Binder variants against an ArsR-type helix-turn-helix protein

The target is an HTH arsR-type domain-containing protein from Actinomycetota. Its site is mostly helical, with aromatic and aliphatic side chains bordered by charged ones. The binder is an 86-residue minibinder.

Target sequence: MAPDVFTVVAEPQRRRILERLRDGHASVGELVDQLALPQPTVSKHLRVLRQAGFVTCRTAAQQRIYSLHREPFDEFEQWLQPYRRLWTHHLDALERHLDSKEASS

Starting binder: SRERIPEQKRIVRRLHPVLDRLVEAVLNAFFLRPGGRYSLAVFKRGLDEFIELRRRLAADPGIPERFLRDLQGFIEFFAEFYRRVS

The two are predicted to dock like this:
């Protein structure tokens, strides 16, 4: 299991922020407007996300611009791949079993 | 039994794309790719369908238990994910 990613995405408002940042960078004001969330709420979640390593922040024109940081998500995808292969293998094995029963019946 | 094999194969053929969608939903939720989408409702519907398809296979005594255990393992993994994010 990858508990840091699960903890981050468990909060619905954080998911909405992450989903918006997936589509491109944004300022706090843009997130407030586009997600219809109070600014203190957005700022609190961005602080949590940044401290956990899921977003990065840069200053441009006296605004803080947030972007998605992909590394923790890439690590989760790598962690999931052996399970994906195992599950696919098990379904294929069941399919072959049924094909064998059909041929011998 | 022999007359149930076509239905069993139909169920297994359906399990493949349902599994693919569940895996992709987990990856999109955590991977957050540009243009990707996560929907908890879509995930839950896929999980419920997987559970029902396993139930239908399990009603047939001709399906070896090892396959049903494997499918239960898939369900437990995705149910844990759902519990963590819902």
């Amino acid at each position: 299991m990858a508990p840091d990613v699960f903890t981050v995405v468990a909060e619905p408002q954080r998911r909405r922020i992450l989903e918006r940042l997936r589509d491109g960078h944004a300022s706090v004001g843009e997130l407030v407007d586009q997600l219809a969330l109070p600014q203190p709420t957005v700022s609190k979640h961005l602080r949590v996300l940044r401290q956990a390593g899921f977003v990065t922040c840069r200053t441009a024109a006296q605004q803080r611009i947030y972007s998605l940081h992909r590394e923790p998500f890439d690590e989760f995808e790598q962690w999931l791949q052996p399970y994906r292969r195992l599950w696919t293998h098990h379904l294929d094995a069941l399919e072959r079993h049924l094909d064998s029963k059909e041929a011998s019946s | 039994s022999r007359e149930r094999i076509p239905e069993q194969k139909r169920i297994v053929r359906r399990l493949h794309p349902v599994l693919d969608r569940l895996v992709e939903a987990v990856l999109n939720a955590f991977f957050l790719r540009p243009g990707g989408r996560y929907s908890l409702a879509v995930f839950k519907r896929g999980l419920d369908e997987f559970i029902e398809l396993r139930r239908r296979l399990a009603a047939d005594p001709g399906i070896p238990e090892r396959f049903l255990r494997d499918l239960q393992g898939f369900i437990e993994f995705f149910a844990e994910f759902y519990r963590r994010v819902s």

Binder helices 1 and 3 lie against target W87, L91, L94 and L98 and reach a patch around target F6, F73 and F76. The loop after binder helix 1 meets target R22. All structures and binding changes here are computed predictions, not laboratory observations. Each trial edits the running best, initially the starting binder, and is compared with it.

1. Is a colleague right to think that G36->D + F74->Y + E80->L binds more poorly than the running best? Prediction: yes, and the edits are dropped. Binder F74, in helix 3, rests against target W87, H90 and L91; tyrosine adds a hydrogen bond to H90 but leaves L91. Binder loop position 36 keeps its backbone hydrogen bond to target R22, and binder position 80 has no stable contact either way. A hydroxyl may suit this largely nonpolar spot poorly, but any of the edits could be responsible.

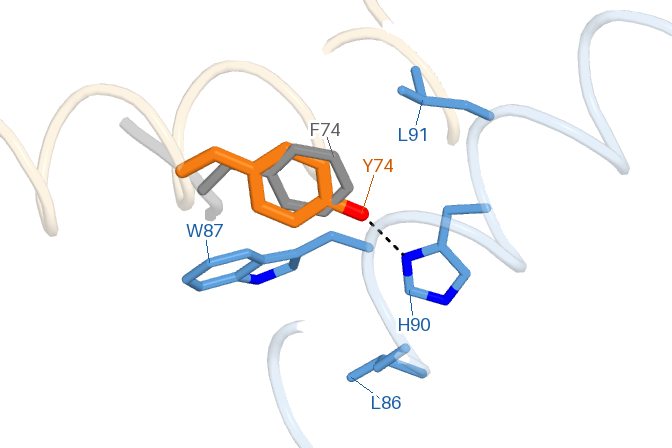
Binder F74->Y, with the old side chain gray, the new one orange, and target L86, W87, H90 and L91 blue. The close-ups each come from a single predicted structure, whose polar contacts are dashed; some don't hold up in repeat predictions, and the text doesn't count them.

2. Is I5->V + K9->Y + F67->I an upgrade? Prediction: no, a large downgrade, and it is discarded. In the running best, binder I5 touches target K101 and E102, binder K9 forms salt bridges with target D99 and E102, and binder F67 covers target A93, L94 and H97. The variant cannot be placed reliably on the target. Removing a charge while shrinking two nonpolar side chains plausibly undermines this end of the interface.

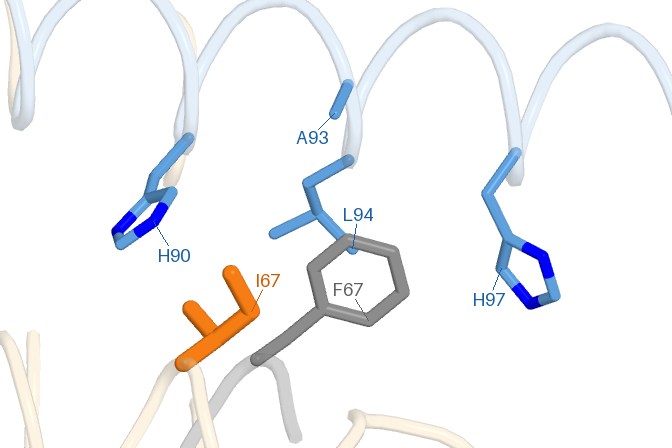
Binder F67->I with target H90, A93, L94 and H97.

3. If we swap in F74->I, does the binder hold on any differently? Prediction: yes, it holds on better and becomes the running best. Isoleucine keeps target W87 while giving up target H90 and L91. Those losses do not explain the gain, though a compact nonpolar side chain may fit beside the tryptophan more comfortably than a ring.

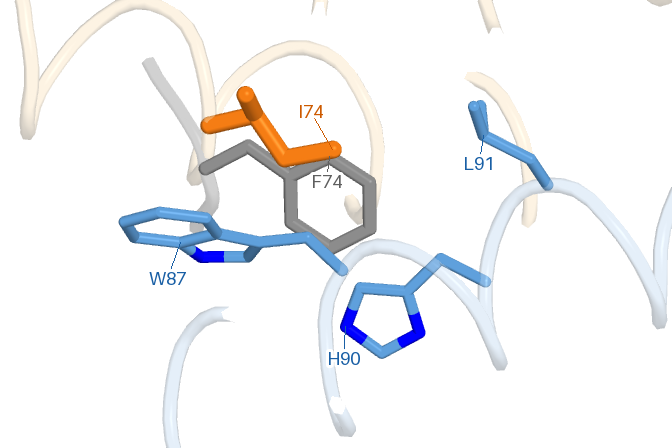
Binder F74->I with target W87, H90 and L91.

4. What's the binding verdict on P6->R? Prediction: indifferent, with no real change, so the running best stands. Binder P6, early in helix 1, has no lasting target contact, and arginine only grazes target E102. Binder I63 also meets target L94. The new charge complements the glutamate, but so glancing an approach probably adds little.

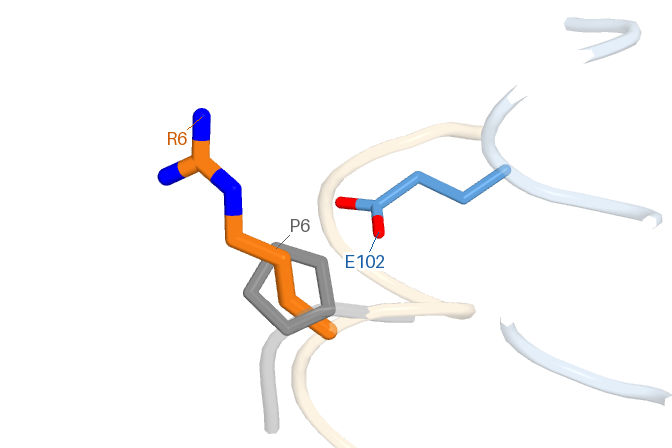
Binder P6->R with target E102.

5. Will Q8->L + F31->E + F77->V let the binder engage more strongly? Prediction: no, less strongly, and none is kept. Binder position 8 stays on target L98. Binder position 31, ending helix 1, trades target V5 and F73 for a salt bridge to target R22. In helix 3, binder V77 retains target W87 but loses W79 and L80. The lost nonpolar packing may outweigh the new charge pair.

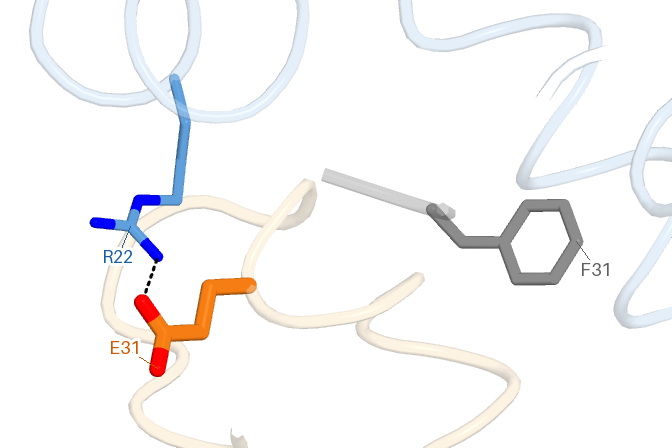
Binder F31->E with target R22, the old binder laid onto the new pose.

6. What would you expect from R2->E + D20->P + R37->E? Prediction: expect much weaker binding, so the edits are set aside. Beforehand, binder R2 touches target S105, binder D20 pairs with target R84, and binder R37 brushes target R22. Afterward, no dependable bound arrangement emerges. Proline removes a salt bridge and may distort helix 1, although the two charge reversals could also contribute.

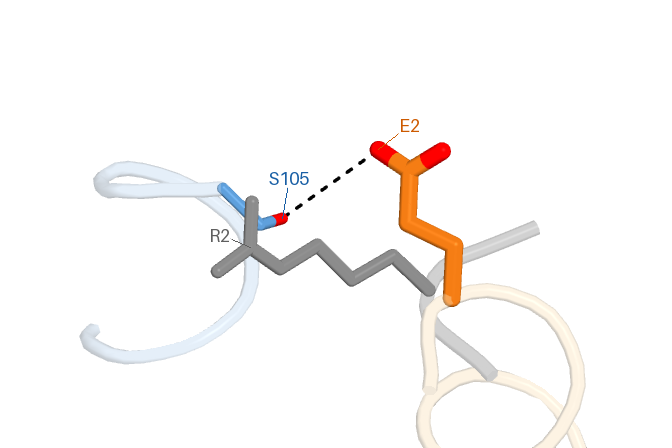
Binder R2->E with target S105.

7. Is it true, as a colleague suspects, that K9->R + L15->K + V26->I binds more poorly? Prediction: no, binding is comparable, and the running best stays. These helix 1 positions all keep their partners: target L98, D99 and E102 for binder R9, target L91 for binder K15, and target F76 for binder I26. Arginine preserves the charge, and lysine's hydrocarbon stem may stand in for leucine. Extra packing elsewhere brings no evident benefit.

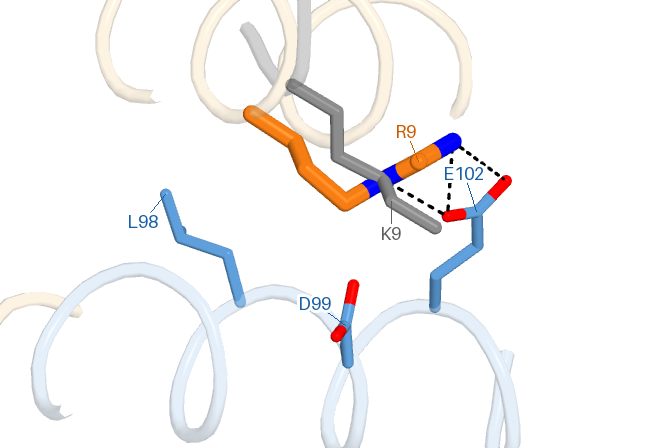
Binder K9->R with target L98, D99 and E102.

8. Is F31->A an upgrade? Prediction: yes, an upgrade, and it is carried forward. The ring's contacts with target V5 and F73 give way to a backbone hydrogen bond with target R70. In the adjoining loop, binder L32 gains target L18 and binder R33 gains a backbone hydrogen bond to target R22, while binder V85 in helix 3 loses one to target R15. Removing bulk seems to let the loop settle against the target.

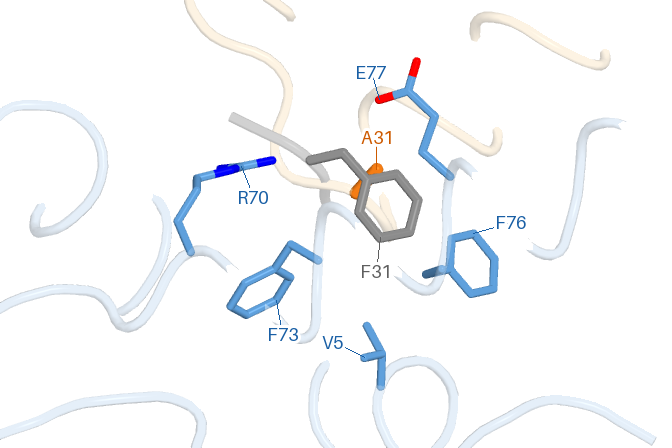
Binder F31->A with target V5, R70, F73, F76 and E77.

9. With P6->R + Q8->M + Y38->F swapped in, does the binder hold on differently? Prediction: yes, it holds on better, and all three edits stay. Binder R6 now forms a salt bridge with target E102, and binder M8 offers target L98 a less polar partner than glutamine. Binder loop residue F38 leans on target R15, whereas tyrosine has no settled contact. P6->R alone makes little difference in trial 4, so its companions or the changed background probably matter.

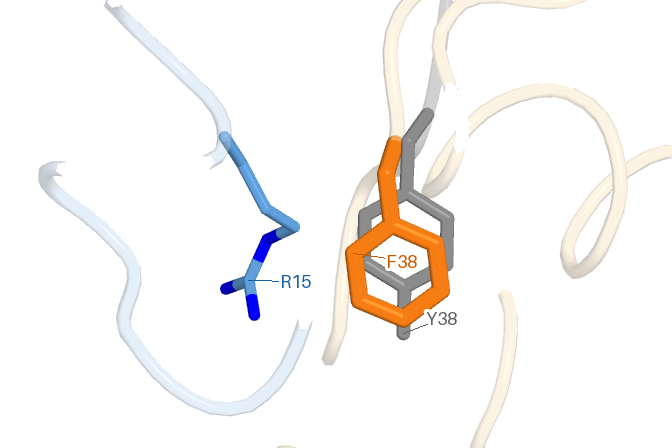
Binder Y38->F with target R15.

10. What's the verdict on M8->D + F30->V + F67->H? Prediction: unfavorable, with weaker binding, so the running best is unchanged. Binder D8 puts a charge against target L98. Binder V30, in helix 1, loses target F6 and F76, while binder H67 keeps target A93, L94 and H97 using a more polar ring. Polar groups on nonpolar surfaces may be costly even when contacts persist, but the effects cannot be separated.

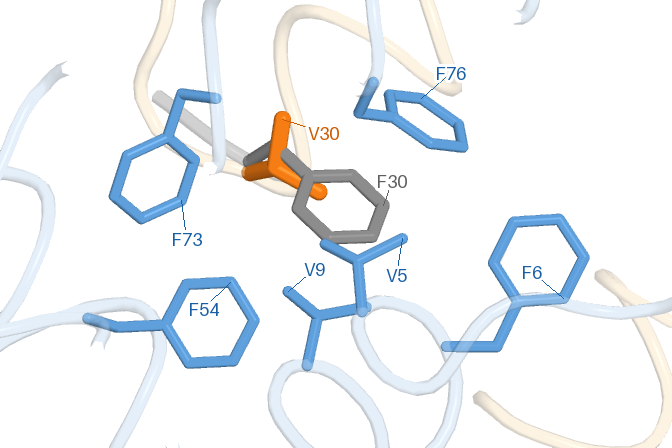
Binder F30->V with target V5, F6, V9, F54, F73 and F76.

11. Will V85->E let the binder engage the target more strongly? Prediction: no, less strongly, so valine stays. At the end of helix 3, binder V85 rests on target V9, whereas glutamate forms a salt bridge with target R15. Other contacts come and go, with binder A31 leaving target L18 and R22. A charge pair competing with water may not repay the lost packing.

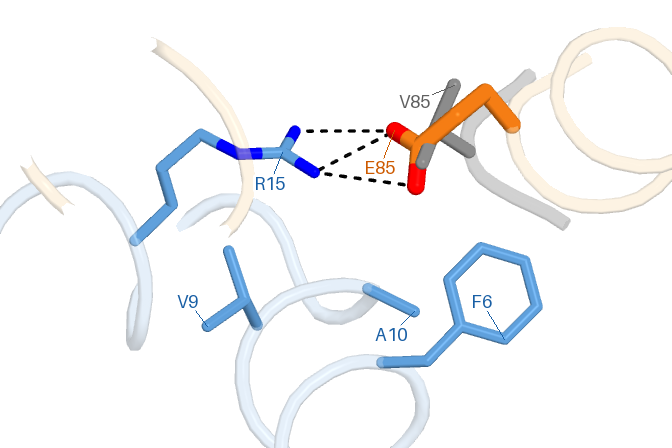
Binder V85->E with target F6, V9, A10 and R15.

12. What would you expect if F30->V + P34->S + F77->A were applied? Prediction: expect weaker binding, and the edits are left behind. Binder F77 spans target M1, F6, W79, L80 and W87, but alanine reaches only W87. Binder V30 loses target F73, and binder loop position 34 still just skims target R22. Shrinking binder F77 also accompanies the decline in trial 5, which suggests the ring matters, although neither trial isolates it.

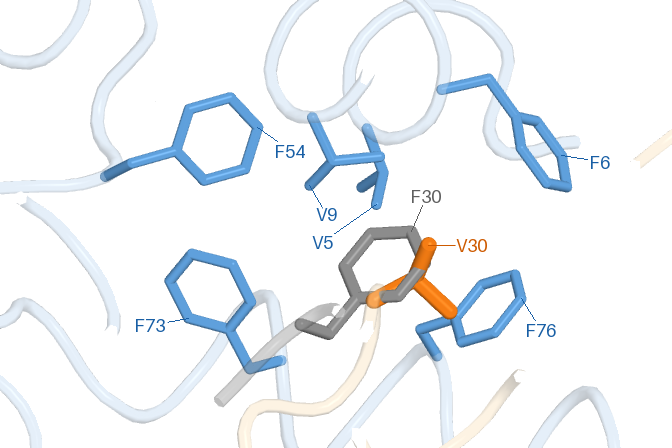
Binder F30->V with target V5, F6, V9, F54, F73 and F76.

13. A colleague thinks H16->I binds more poorly than the running best; do you agree? Prediction: yes, it binds more poorly, so histidine remains. Both side chains sit against target L91 from the middle of helix 1, and farther off, binder I5 loses target L98. The local contacts do not explain the result, but greater hydrophobicity is evidently not enough here.

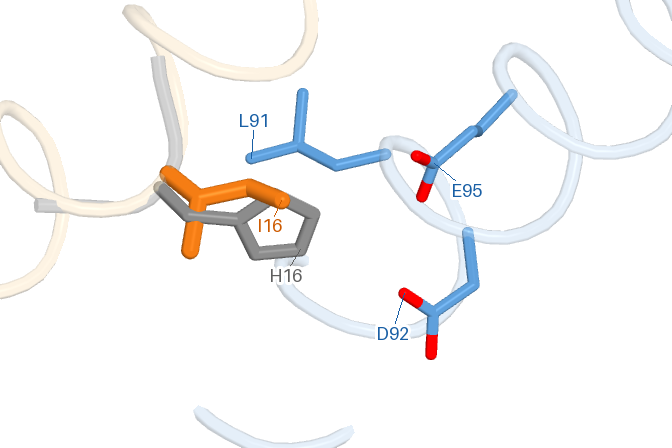
Binder H16->I with target L91, D92 and E95.

14. Is F81->V an upgrade? Prediction: no, more of a sidegrade, and it is not adopted. From helix 3, either side chain reaches target F6. Binder L27 gains packing while binder F30 and A31 lose some. A smaller nonpolar residue appears sufficient at this position.

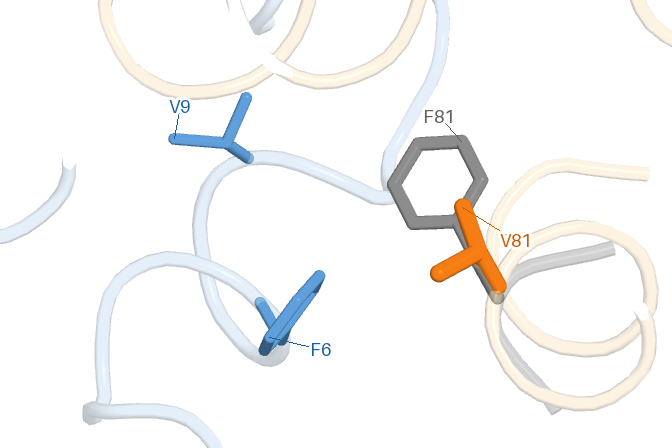
Binder F81->V with target F6 and V9.

15. If we swap in A29->Y + A31->L + D70->G, does the hold change? Prediction: yes, it loosens, and the edits are dropped. Binder Y29 presses on target V9 and R15, which alanine hardly reaches, while binder F38 loses target R15. Binder L31 adds target E19 and F73. In helix 3, binder G70 gives up a hydrogen bond to target H90. Crowding at the end of helix 1, or glycine's flexibility in helix 3, could outweigh the added contacts.

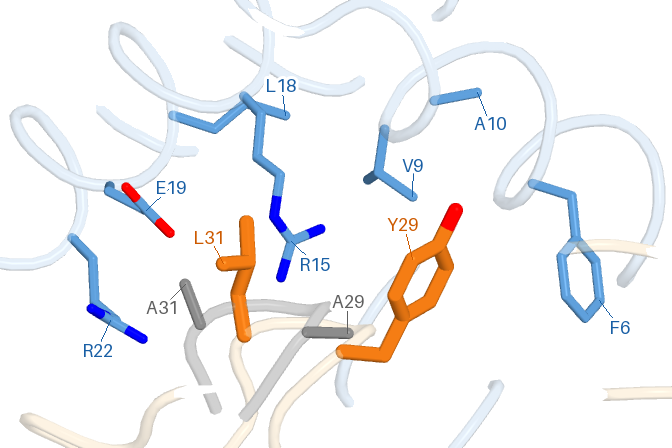
Binder A31->L + A29->Y with target F6, V9, A10, R15, L18, E19 and R22.

16. What's the binding verdict on L15->P? Prediction: very unfavorable, with far weaker binding, so leucine stays. Binder L15 lies against target L91, while the variant has no trustworthy placement. Proline lacks the backbone NH needed within a helix. Since lysine is tolerated here in trial 7, disruption of helix 1 is a likelier cause than the loss of leucine itself.

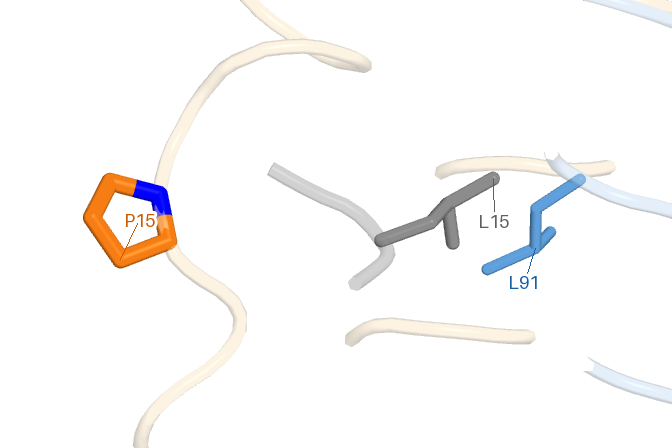
Binder L15->P with target L91, the variant laid onto the earlier design's pose.

17. Will L32->R make the binder engage more strongly? Prediction: no, less strongly, and it is not kept. Binder loop residue L32 nestles against target F73. Arginine instead forms salt bridges with target D74 and E77, but also approaches the positive target R70. Repulsion and lost nonpolar contact probably cost more than the bridges return.

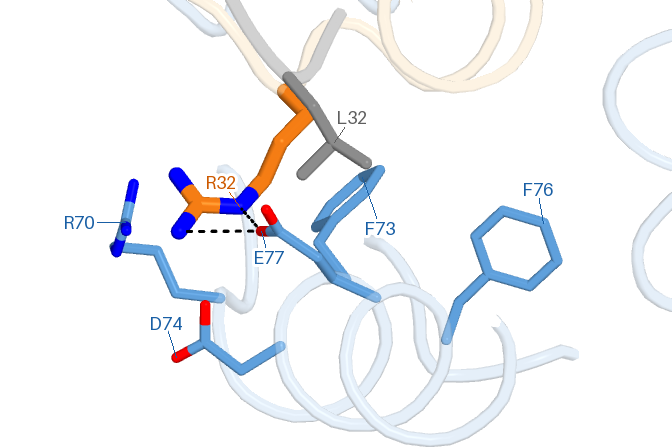
Binder L32->R with target R70, F73, D74, F76 and E77.

18. What would you expect from F30->A + D70->N + R84->I? Prediction: expect stronger binding, making this the running best. Binder A30 keeps target V5, F6 and F76 but releases V9 and F73. Nearby, binder V26 gains target F6, and binder L27 gains target E77 and L80. Binder N70 preserves the hydrogen bond to target H90 without a charge. In helix 3, binder I84 drops a hydrogen bond to target T7 and gives target F6 a wholly nonpolar neighbor. A better fit around that ring is plausible, but no single edit can take the credit.

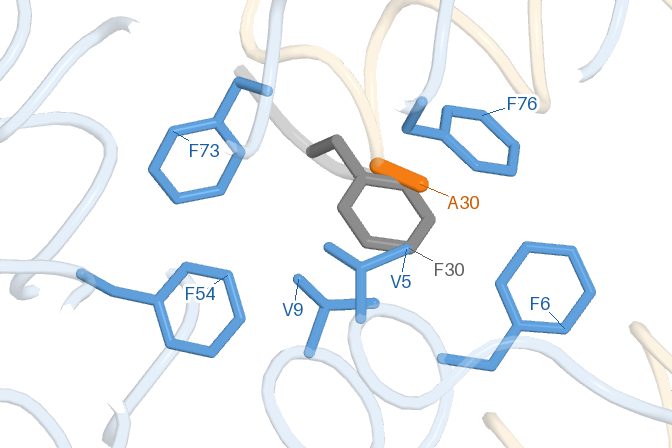
Binder F30->A with target V5, F6, V9, F54, F73 and F76.

19. Is a colleague right that A31->W binds more poorly? Prediction: yes, so alanine is retained. Tryptophan replaces the backbone hydrogen bond to target R70 with packing across target V9, R15, L18, R22 and F73. Meanwhile, binder A30 loses target V5 and F6, and binder L32 loses target L18. As with phenylalanine here, a large ring seems to keep its neighbors from seating well.

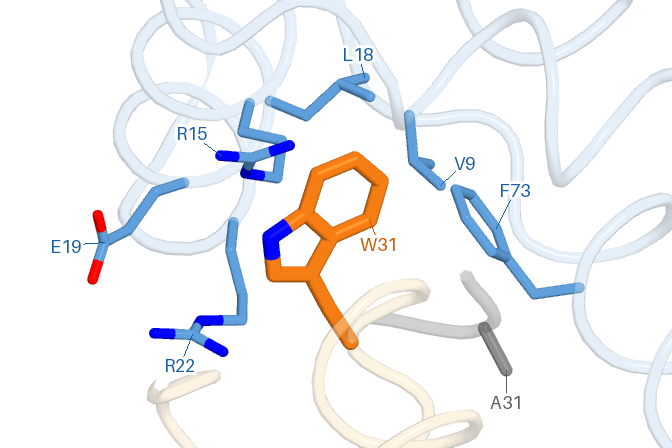
Binder A31->W with target V9, R15, L18, E19, R22 and F73, the old binder laid onto the new pose.

The best design overall comes from trial 18 and is predicted to bind far better than the start, with a confidently modelled interface. It carries P6->R + Q8->M + F30->A + F31->A + Y38->F + D70->N + F74->I + R84->I.

Final binder: SRERIREMKRIVRRLHPVLDRLVEAVLNAAALRPGGRFSLAVFKRGLDEFIELRRRLAADPGIPERFLRNLQGIIEFFAEFYRIVS

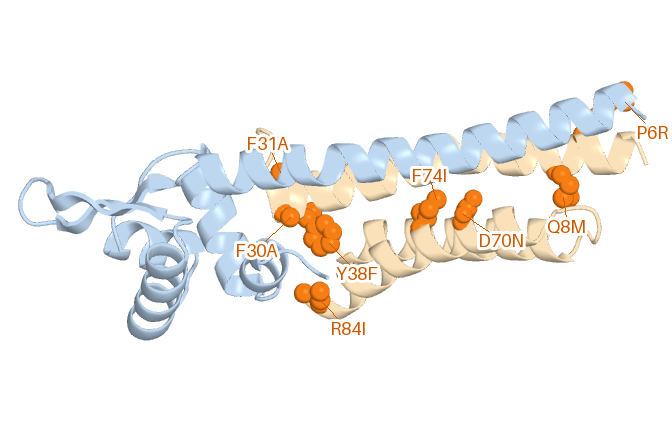
The whole final complex, with the target pale blue, the binder pale orange, and side chains that differ from the start as orange spheres.

What, then, does this target want? The predictions favor a nonpolar face on two intact helices. Binder M8, V12, L15, L19 and F67 follow target L98, L94 and L91, while binder V26, F77, F81 and I84 gather around target F6. The clearest preferences, each from a lone edit, are alanine over a large ring at binder position 31 and isoleucine over phenylalanine at 74. Lone edits also favor keeping binder H16, L32 and V85, and allow valine at 81. Grouped edits suggest, less firmly, a ring at binder position 77 and room for alanine at 30.

At the edges, the favored design sets positive binder residues 6 and 9 against the acidic patch of target D99 and E102, and a hydrogen-bonding binder residue 70 against target H90. The predictions disfavor proline in the middle of helix 1, bulk at binder position 31, and trading nonpolar packing for salt bridges at binder positions 32 and 85.